Client: The target is a DUF4926 domain-containing protein from Bacillaceae, and the binder is a nanobody.

Target sequence: MNNPLCKLLEQVPEGTRVKELMMNGEDVSGVETFVEYDSVTGLAIFKNDSNSTFVAVAERIDMIEFITE

Starting design: QVKLEESGGGSVQTGGSLRLTCAASGRTDDIIAMGWFRQAPGKEREFVSGIVWVIGHPGYADSVKGRFTISRDNAKNTVDLQMNSLKPEDTAIYYCAAATGGVSFDDEEDYDYWGQGTQVTVSS

Computed backbone of the complex, before any changes:
């Protein structure tokens, strides 16, 4: 079953800046922007600080905070 | 449990094109992303390109952007790397890799399975 965070990711626009991402109890450093979430695969895609791609299993995300304004 | 086999390597003159293919077999349902890395003689292995397997989201190293294109065919369980405008600096052994968990495309330690490599040689 999808958790509530996965449902919220469906509504986050591409390019939204990430303030903090926690997985497995730890901060995932270097993640810069949200690219997309695919509800069929359960994968969330981000850009990191080297402009490379970070792919996460969204059900394994503990917390994510986006930059507003 | 996942086996990767590269093909399509060879020799080409500067400015030429080659298309590499990586065929995945075994437990391919577990694959989250595929990547291409290369190692030139006397250098460390470096990231070339990656793709999110089912979604098709691609990524590229800066040195190959605009020249290389990664694509996948989920029905055939293959990933291709189309290499255009080849330079002598592209000469290397090219390795296919597969990740079955969360992965940063350019972090070779995130990839769980590796092919044996295919040689690409670009002559002047």
């Amino acid at each position: 079953m999808n958790n509530p965070l996965c449902k919220l990711l469906e509504q986050v626009p591409e390019g939204t800046r990430v303030k903090e991402l926690m997985m497995n109890g730890e901060d995932v450093s270097g993640v810069e922007t949200f690219v997309e979430y695919d509800s069929v695969t359960g994968l969330a895609i981000f850009k990191n600080d080297s402009n490379s791609t970070f792919v996460a299993v969204a059900e394994r995300i503990d917390m994510i905070e986006f930059i507003t304004e | 449990q996942v086996k990767l086999e590269e093909s399509g390597g060879g020799s080409v003159q500067t400015g030429g094109s080659l298309r590499l293919t990586c065929a995945a077999s075994g437990r391919t349902d577990d694959i989250i992303a595929m990547g291409w890395f290369r190692q030139a003689p006397g250098k460390e292995r470096e990231f070339v390109s990656g793709i999110v397997w089912v979604i098709g989201h691609p990524g590229y190293a800066d040195s190959v952007k605009g020249r290389f294109t990664i694509s996948r065919d989920n029905a055939k369980n293959t990933v291709d790397l189309q290499m255009n405008s080849l330079k002598p600096e592209d000469t290397a052994i090219y390795y296919c890799a597969a990740a079955t968990g969360g992965v940063s495309f350019d972090d070779e330690e995130d990839y769980d399975y590796w092919g044996q490599g295919t040689q690409v040689t670009v002559s002047s």

How does the design sit?

Consultant: Every structure and outcome here is computed, and none is measured in a laboratory. Numbering is sequential along each chain, with no antibody scheme.

The nanobody lies mainly against the target's strands. In CDR3, V103 and F105 make backbone hydrogen bonds with target V55 and T53, respectively, and rest against those residues, with F105 also reaching V55. Binder S104 hydrogen bonds to target N48, while D106 bonds to target S50 and leans on S52. In CDR2, V54 meets target T41, I55 covers D38 and L43, and H57 meets I45. CDR1 adds I32 against target L43.

Client: The best design so far is our template, and each round starts from it. What about P to V at position 58? This CDR2 proline has no lasting contact with the target.

Consultant: Predicted affinity is essentially unchanged, so the template stays. The valine only grazes target T53, and binder D106 loses its contact with S52. The position seems too peripheral for this swap to matter.

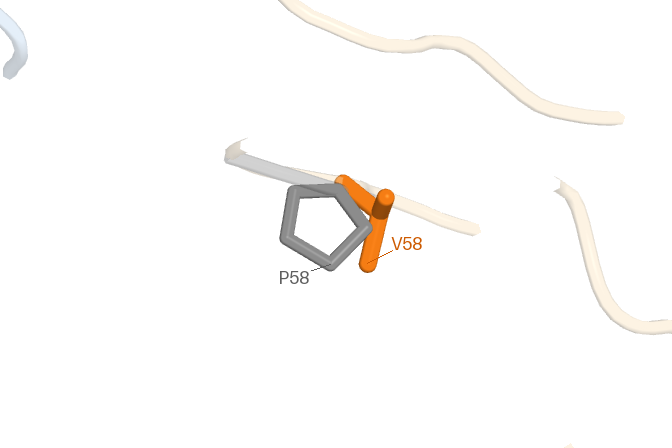
P to V at position 58, with no target residue close enough to draw; close-ups show the old side chain in gray, the new one in orange and target residues in blue. Only one of the repeated predictions is pictured each time, with dashes for its possible hydrogen bonds; the text counts only contacts that most of the models share.

Client: And G to L at position 102, in CDR3? The glycine just brushes target V55.

Consultant: That is computed to be unfavorable, and the glycine stays. No reliable binding arrangement emerges. A branched hydrocarbon may fit poorly here, but there are no contacts to check that against.

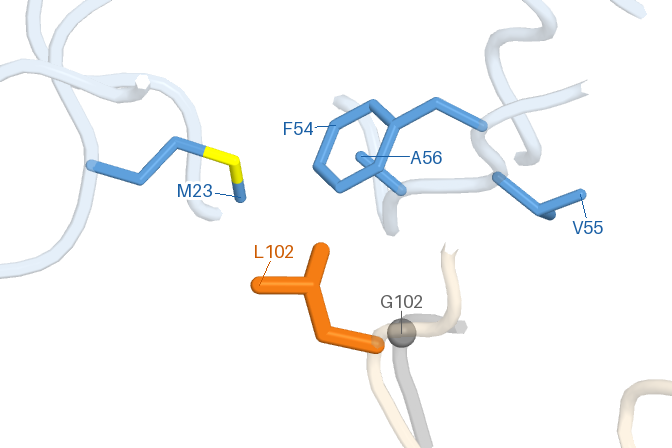
G to L at position 102, with target M23, F54, V55 and A56.

Client: What about V to I at position 52? This CDR2 valine lightly touches target L43, I45 and V55.

Consultant: The edit is expected to reduce affinity, so it is dropped. The complex becomes uncertain. Isoleucine suits those hydrophobic neighbors chemically, so perhaps its extra carbon is a problem of shape.

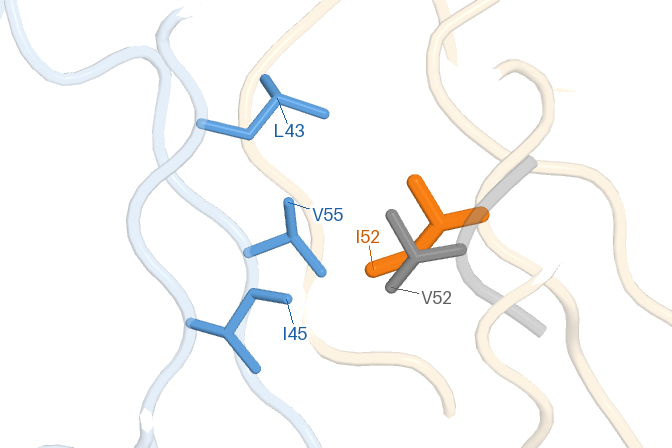
V to I at position 52, with target L43, I45 and V55.

Client: Next is F to M at position 105. The phenylalanine rests on target T53 and V55, and its backbone bonds to T53.

Consultant: Methionine is computed to be unfavorable, and the template is unchanged. The nanobody has no dependable placement. A flexible chain may be a poor substitute for a flat, rigid ring against this strand.

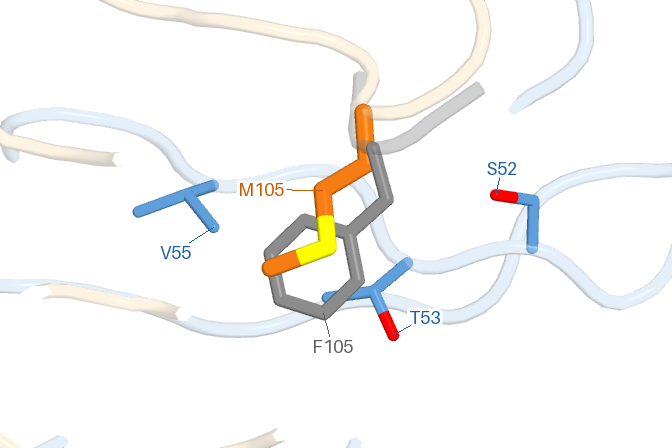
F to M at position 105, with target S52, T53 and V55.

Client: How about V to K at position 54, where the binder's valine sits against target T41?

Consultant: This is expected to enhance affinity, and K54 enters the template. Lysine meets the same T41, so the contacts don't explain the gain. Its positive charge may suit a target with acidic E36 and D38 in this region, though no salt bridge appears.

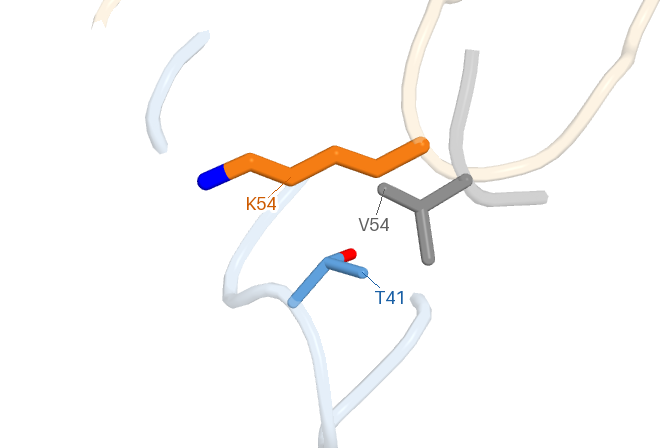
V to K at position 54, with target T41.

Client: And F to L at position 105? In this template, the phenylalanine lies on target T53 and keeps its backbone bond there.

Consultant: Leucine is computed to be strongly unfavorable, so F105 remains. No convincing complex is predicted. Leucine is hydrophobic too, which suggests that the ring's size or shape matters as well.

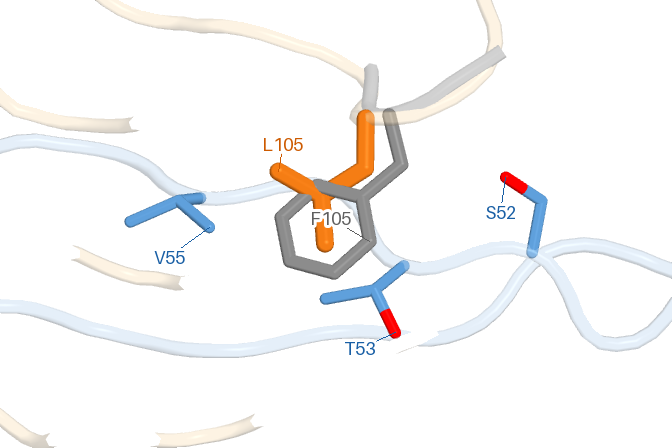
F to L at position 105, with target S52, T53 and V55.

Client: What happens with D to Y at position 106? The aspartate hydrogen bonds to target S50 and contacts S52.

Consultant: It is expected to reduce affinity sharply and is discarded. The binding position becomes unclear. A bulky ring probably cannot replace a compact carboxylate among these small polar residues.

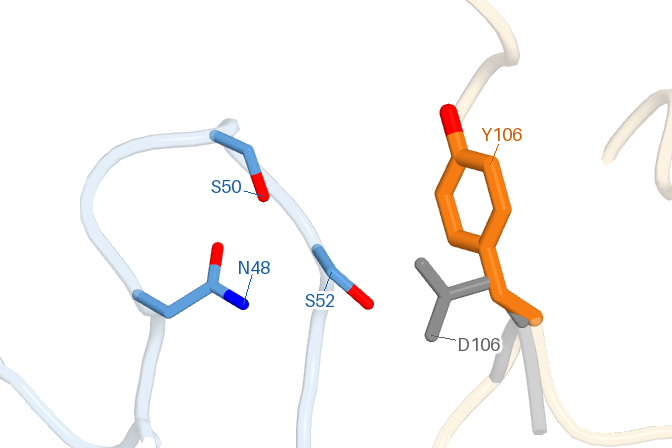
D to Y at position 106, with target N48, S50 and S52.

Client: Consider F to P at position 105, again replacing the residue that bonds to and rests on target T53.

Consultant: The result is computed to be very unfavorable, and the template stands. There is no trustworthy pose to inspect. Proline removes the aromatic ring and also lacks a backbone NH, which could disturb pairing with the target strand.

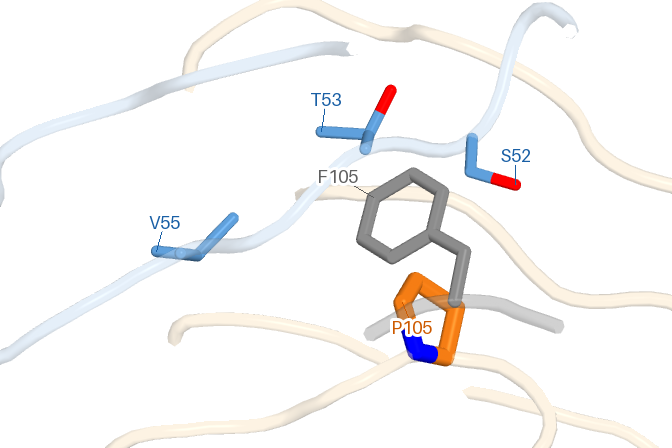
F to P at position 105, with target S52, T53 and V55.

Client: This round combines H to Y at position 57 with V to T at position 103. The histidine touches target I45, and the valine's backbone bonds to target V55.

Consultant: Together they are computed to be favorable, and both join the template. Binder Y57 spreads across target V35, I45 and T53, while T103 keeps the backbone bond. The larger ring may cover the strands better, and threonine keeps a branched shape suited to strand pairing. Neither edit appears alone, so neither can take the credit.

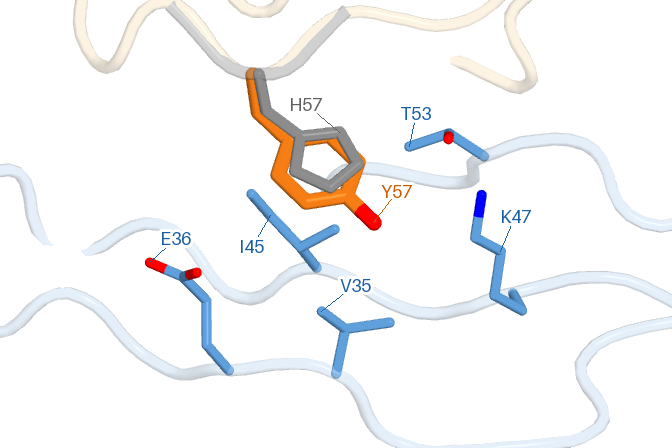
H to Y at position 57, with target V35, E36, I45, K47 and T53.

Client: What about I to L at position 55? The binder's isoleucine now lies against target D38, T41 and L43.

Consultant: Expected affinity is about level, so isoleucine stays. Leucine keeps those neighbors and adds target I45. Moving the branch seems tolerated, but the added contact brings no evident gain.

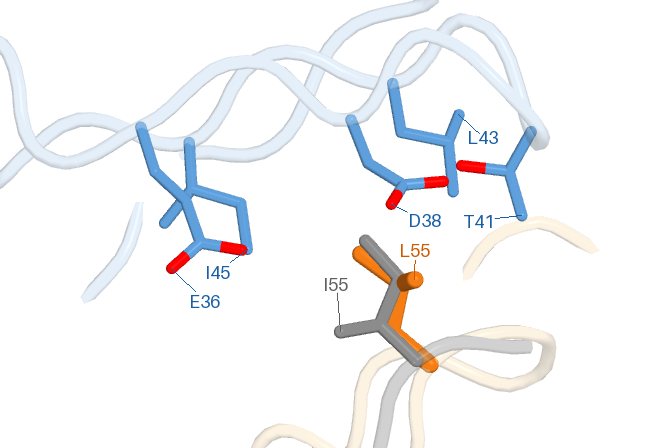
I to L at position 55, with target E36, D38, T41, L43 and I45.

Client: And I to M at position 55, starting from those same contacts with target D38, T41 and L43?

Consultant: Methionine is expected to enhance affinity and goes into the template. It keeps those contacts and extends to target I45 and E36. A longer, unbranched chain probably follows this surface better than either branched residue.

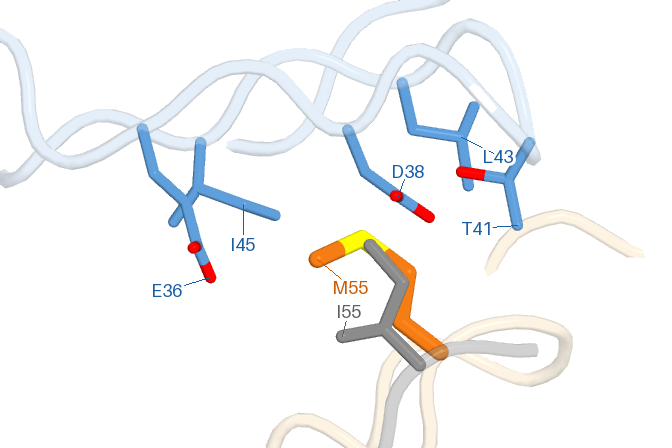
I to M at position 55, with target E36, D38, T41, L43 and I45.

Client: How does F to S at position 105 fare? The phenylalanine still has its backbone bond and packing with target T53.

Consultant: A large reduction in affinity is expected, so F105 is retained. The complex again fails to settle. Serine can make the same backbone bond in principle, so the ring probably helps hold this stretch in place.

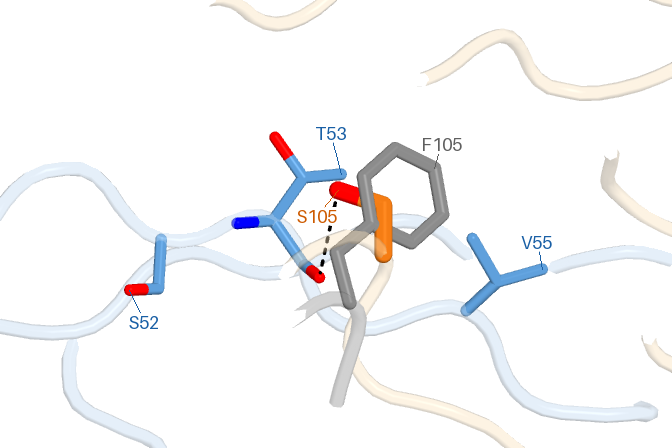
F to S at position 105, with target S52, T53 and V55.

Client: What about M to H at position 55? The methionine spans target E36, D38, T41, L43 and I45.

Consultant: Histidine is computed to be unfavorable, and M55 stays. It gains a hydrogen bond to target E36 and keeps D38 and I45, but loses T41 and L43. Binder K54 also comes away from T41. The new bond apparently cannot make up for the lost packing.

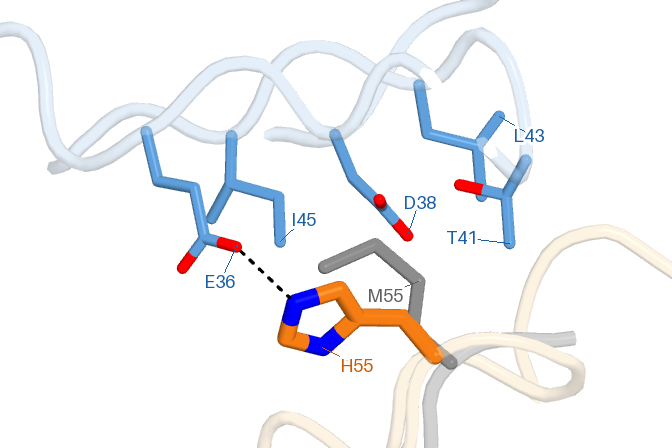
M to H at position 55, with target E36, D38, T41, L43 and I45.

Client: And K to I at position 54, where the lysine rests on target T41?

Consultant: That is expected to reduce affinity, so the template keeps lysine. Isoleucine touches target T41 and L43, but binder M55 loses target E36, and Y57 loses V35. Like the original valine, it is branched and uncharged, which may suit this spot less well.

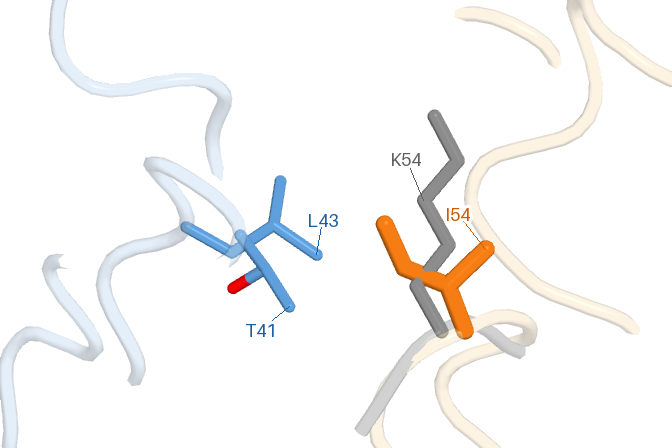
K to I at position 54, with target T41 and L43.

Client: What does G to Y at position 101 do? This CDR3 glycine makes only faint contact with target V55.

Consultant: It is computed to be unfavorable and is not carried forward. The tyrosine finds no stable contact on the target. The loop may give up useful glycine flexibility for nothing in return.

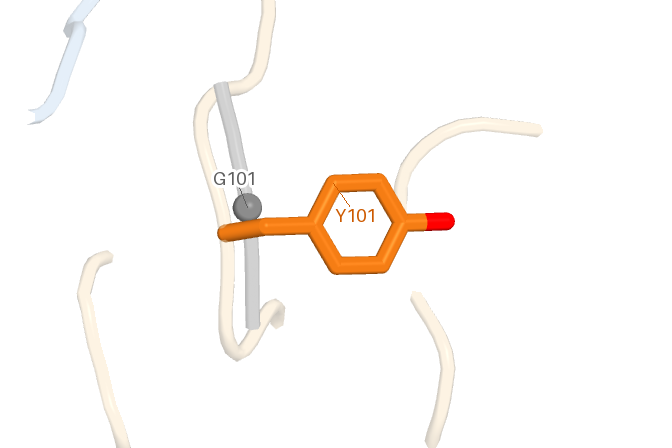
G to Y at position 101, with no target residue close enough to draw.

Client: Then G to R at position 102? In this template, the glycine skims target F54, V55 and A56.

Consultant: Arginine is expected to enhance affinity, and the template takes it. It lies against target M23, F54 and A56, although binder I32 loses a contact with target V57. Its long chain may cover that hydrophobic patch while its charged tip stays in water, an option leucine lacks.

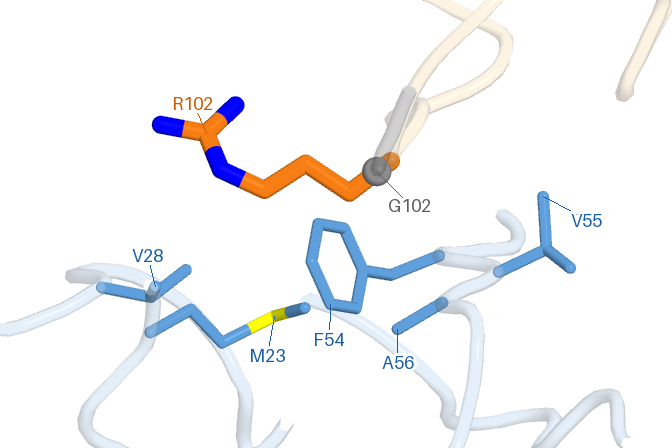
G to R at position 102, with target M23, V28, F54, V55 and A56.

Client: How about D to M at position 106? The aspartate now hydrogen bonds to target N48 and S50 and touches S52.

Consultant: This is computed to be strongly unfavorable, so D106 stays. Methionine keeps the S52 contact but loses the hydrogen bonds, and binder R102 slips off target A56. As with tyrosine, losing the carboxylate is the likely cost.

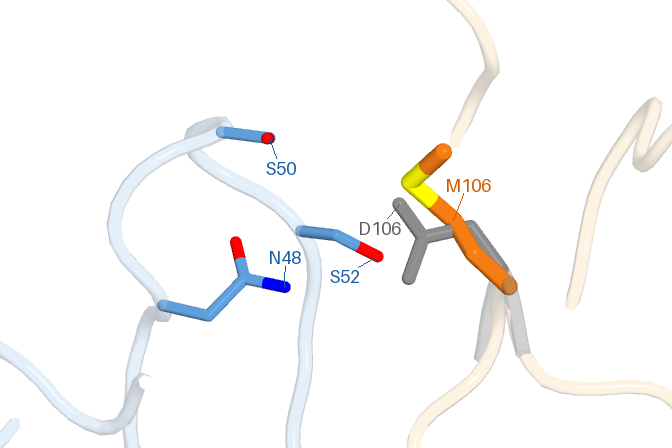
D to M at position 106, with target N48, S50 and S52.

Client: And R to L at position 102, where the arginine covers target M23, F54 and A56?

Consultant: Leucine is expected to reduce affinity greatly, and R102 remains. It touches the same residues, so the contacts don't account for the drop. With leucine also faring worse than glycine earlier, arginine's charge or unbranched reach probably matters beyond simply covering the patch.

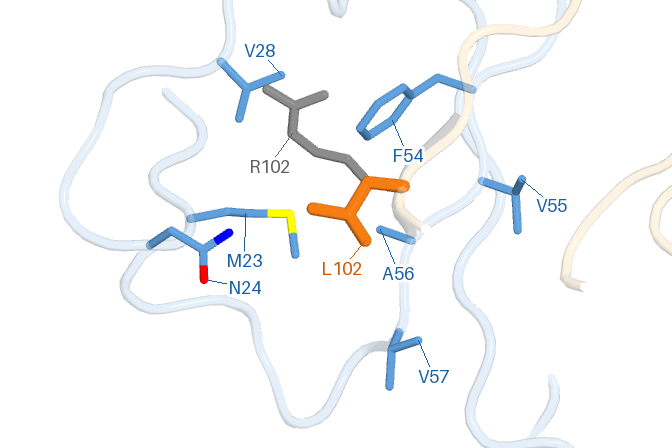
R to L at position 102, with target M23, N24, V28, F54, V55, A56 and V57.

Client: Which design comes out best overall?

Consultant: The template carrying K54, M55, Y57, R102 and T103. It is computed to be far more favorable than the start, and its interface is predicted with confidence.

Final design: QVKLEESGGGSVQTGGSLRLTCAASGRTDDIIAMGWFRQAPGKEREFVSGIVWKMGYPGYADSVKGRFTISRDNAKNTVDLQMNSLKPEDTAIYYCAAATGRTSFDDEEDYDYWGQGTQVTVSS

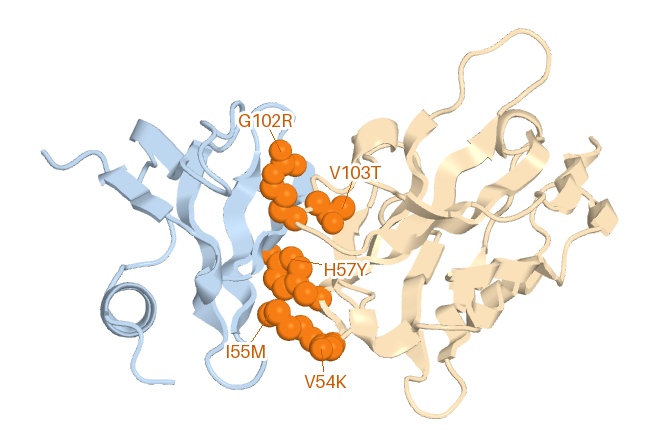
The whole final complex, with the target in pale blue, the binder in pale orange and the side chains that differ from the start as orange spheres.

Client: So what does this target want from a binder?

Consultant: The predictions favor a CDR3 that pairs its backbone with target V55 and T53 through binder positions 103 and 105. Position 105 wants phenylalanine, and position 106 wants aspartate for hydrogen bonds to target N48 and S50. At 102, they favor long, charged arginine over target M23, F54 and A56.

In CDR2, they favor lysine at 54 beside target T41, and flexible methionine at 55, reaching across target E36, D38, T41, L43 and I45. Tyrosine at 57 covers target V35, I45 and T53, though its support comes only together with threonine at 103.

They argue against methionine, leucine, proline or serine at 105, tyrosine or methionine at 106, leucine at 102, tyrosine at 101, histidine at 55, and isoleucine at 52 or 54. Added hydrophobic bulk or an extra contact is not enough by itself to raise predicted affinity.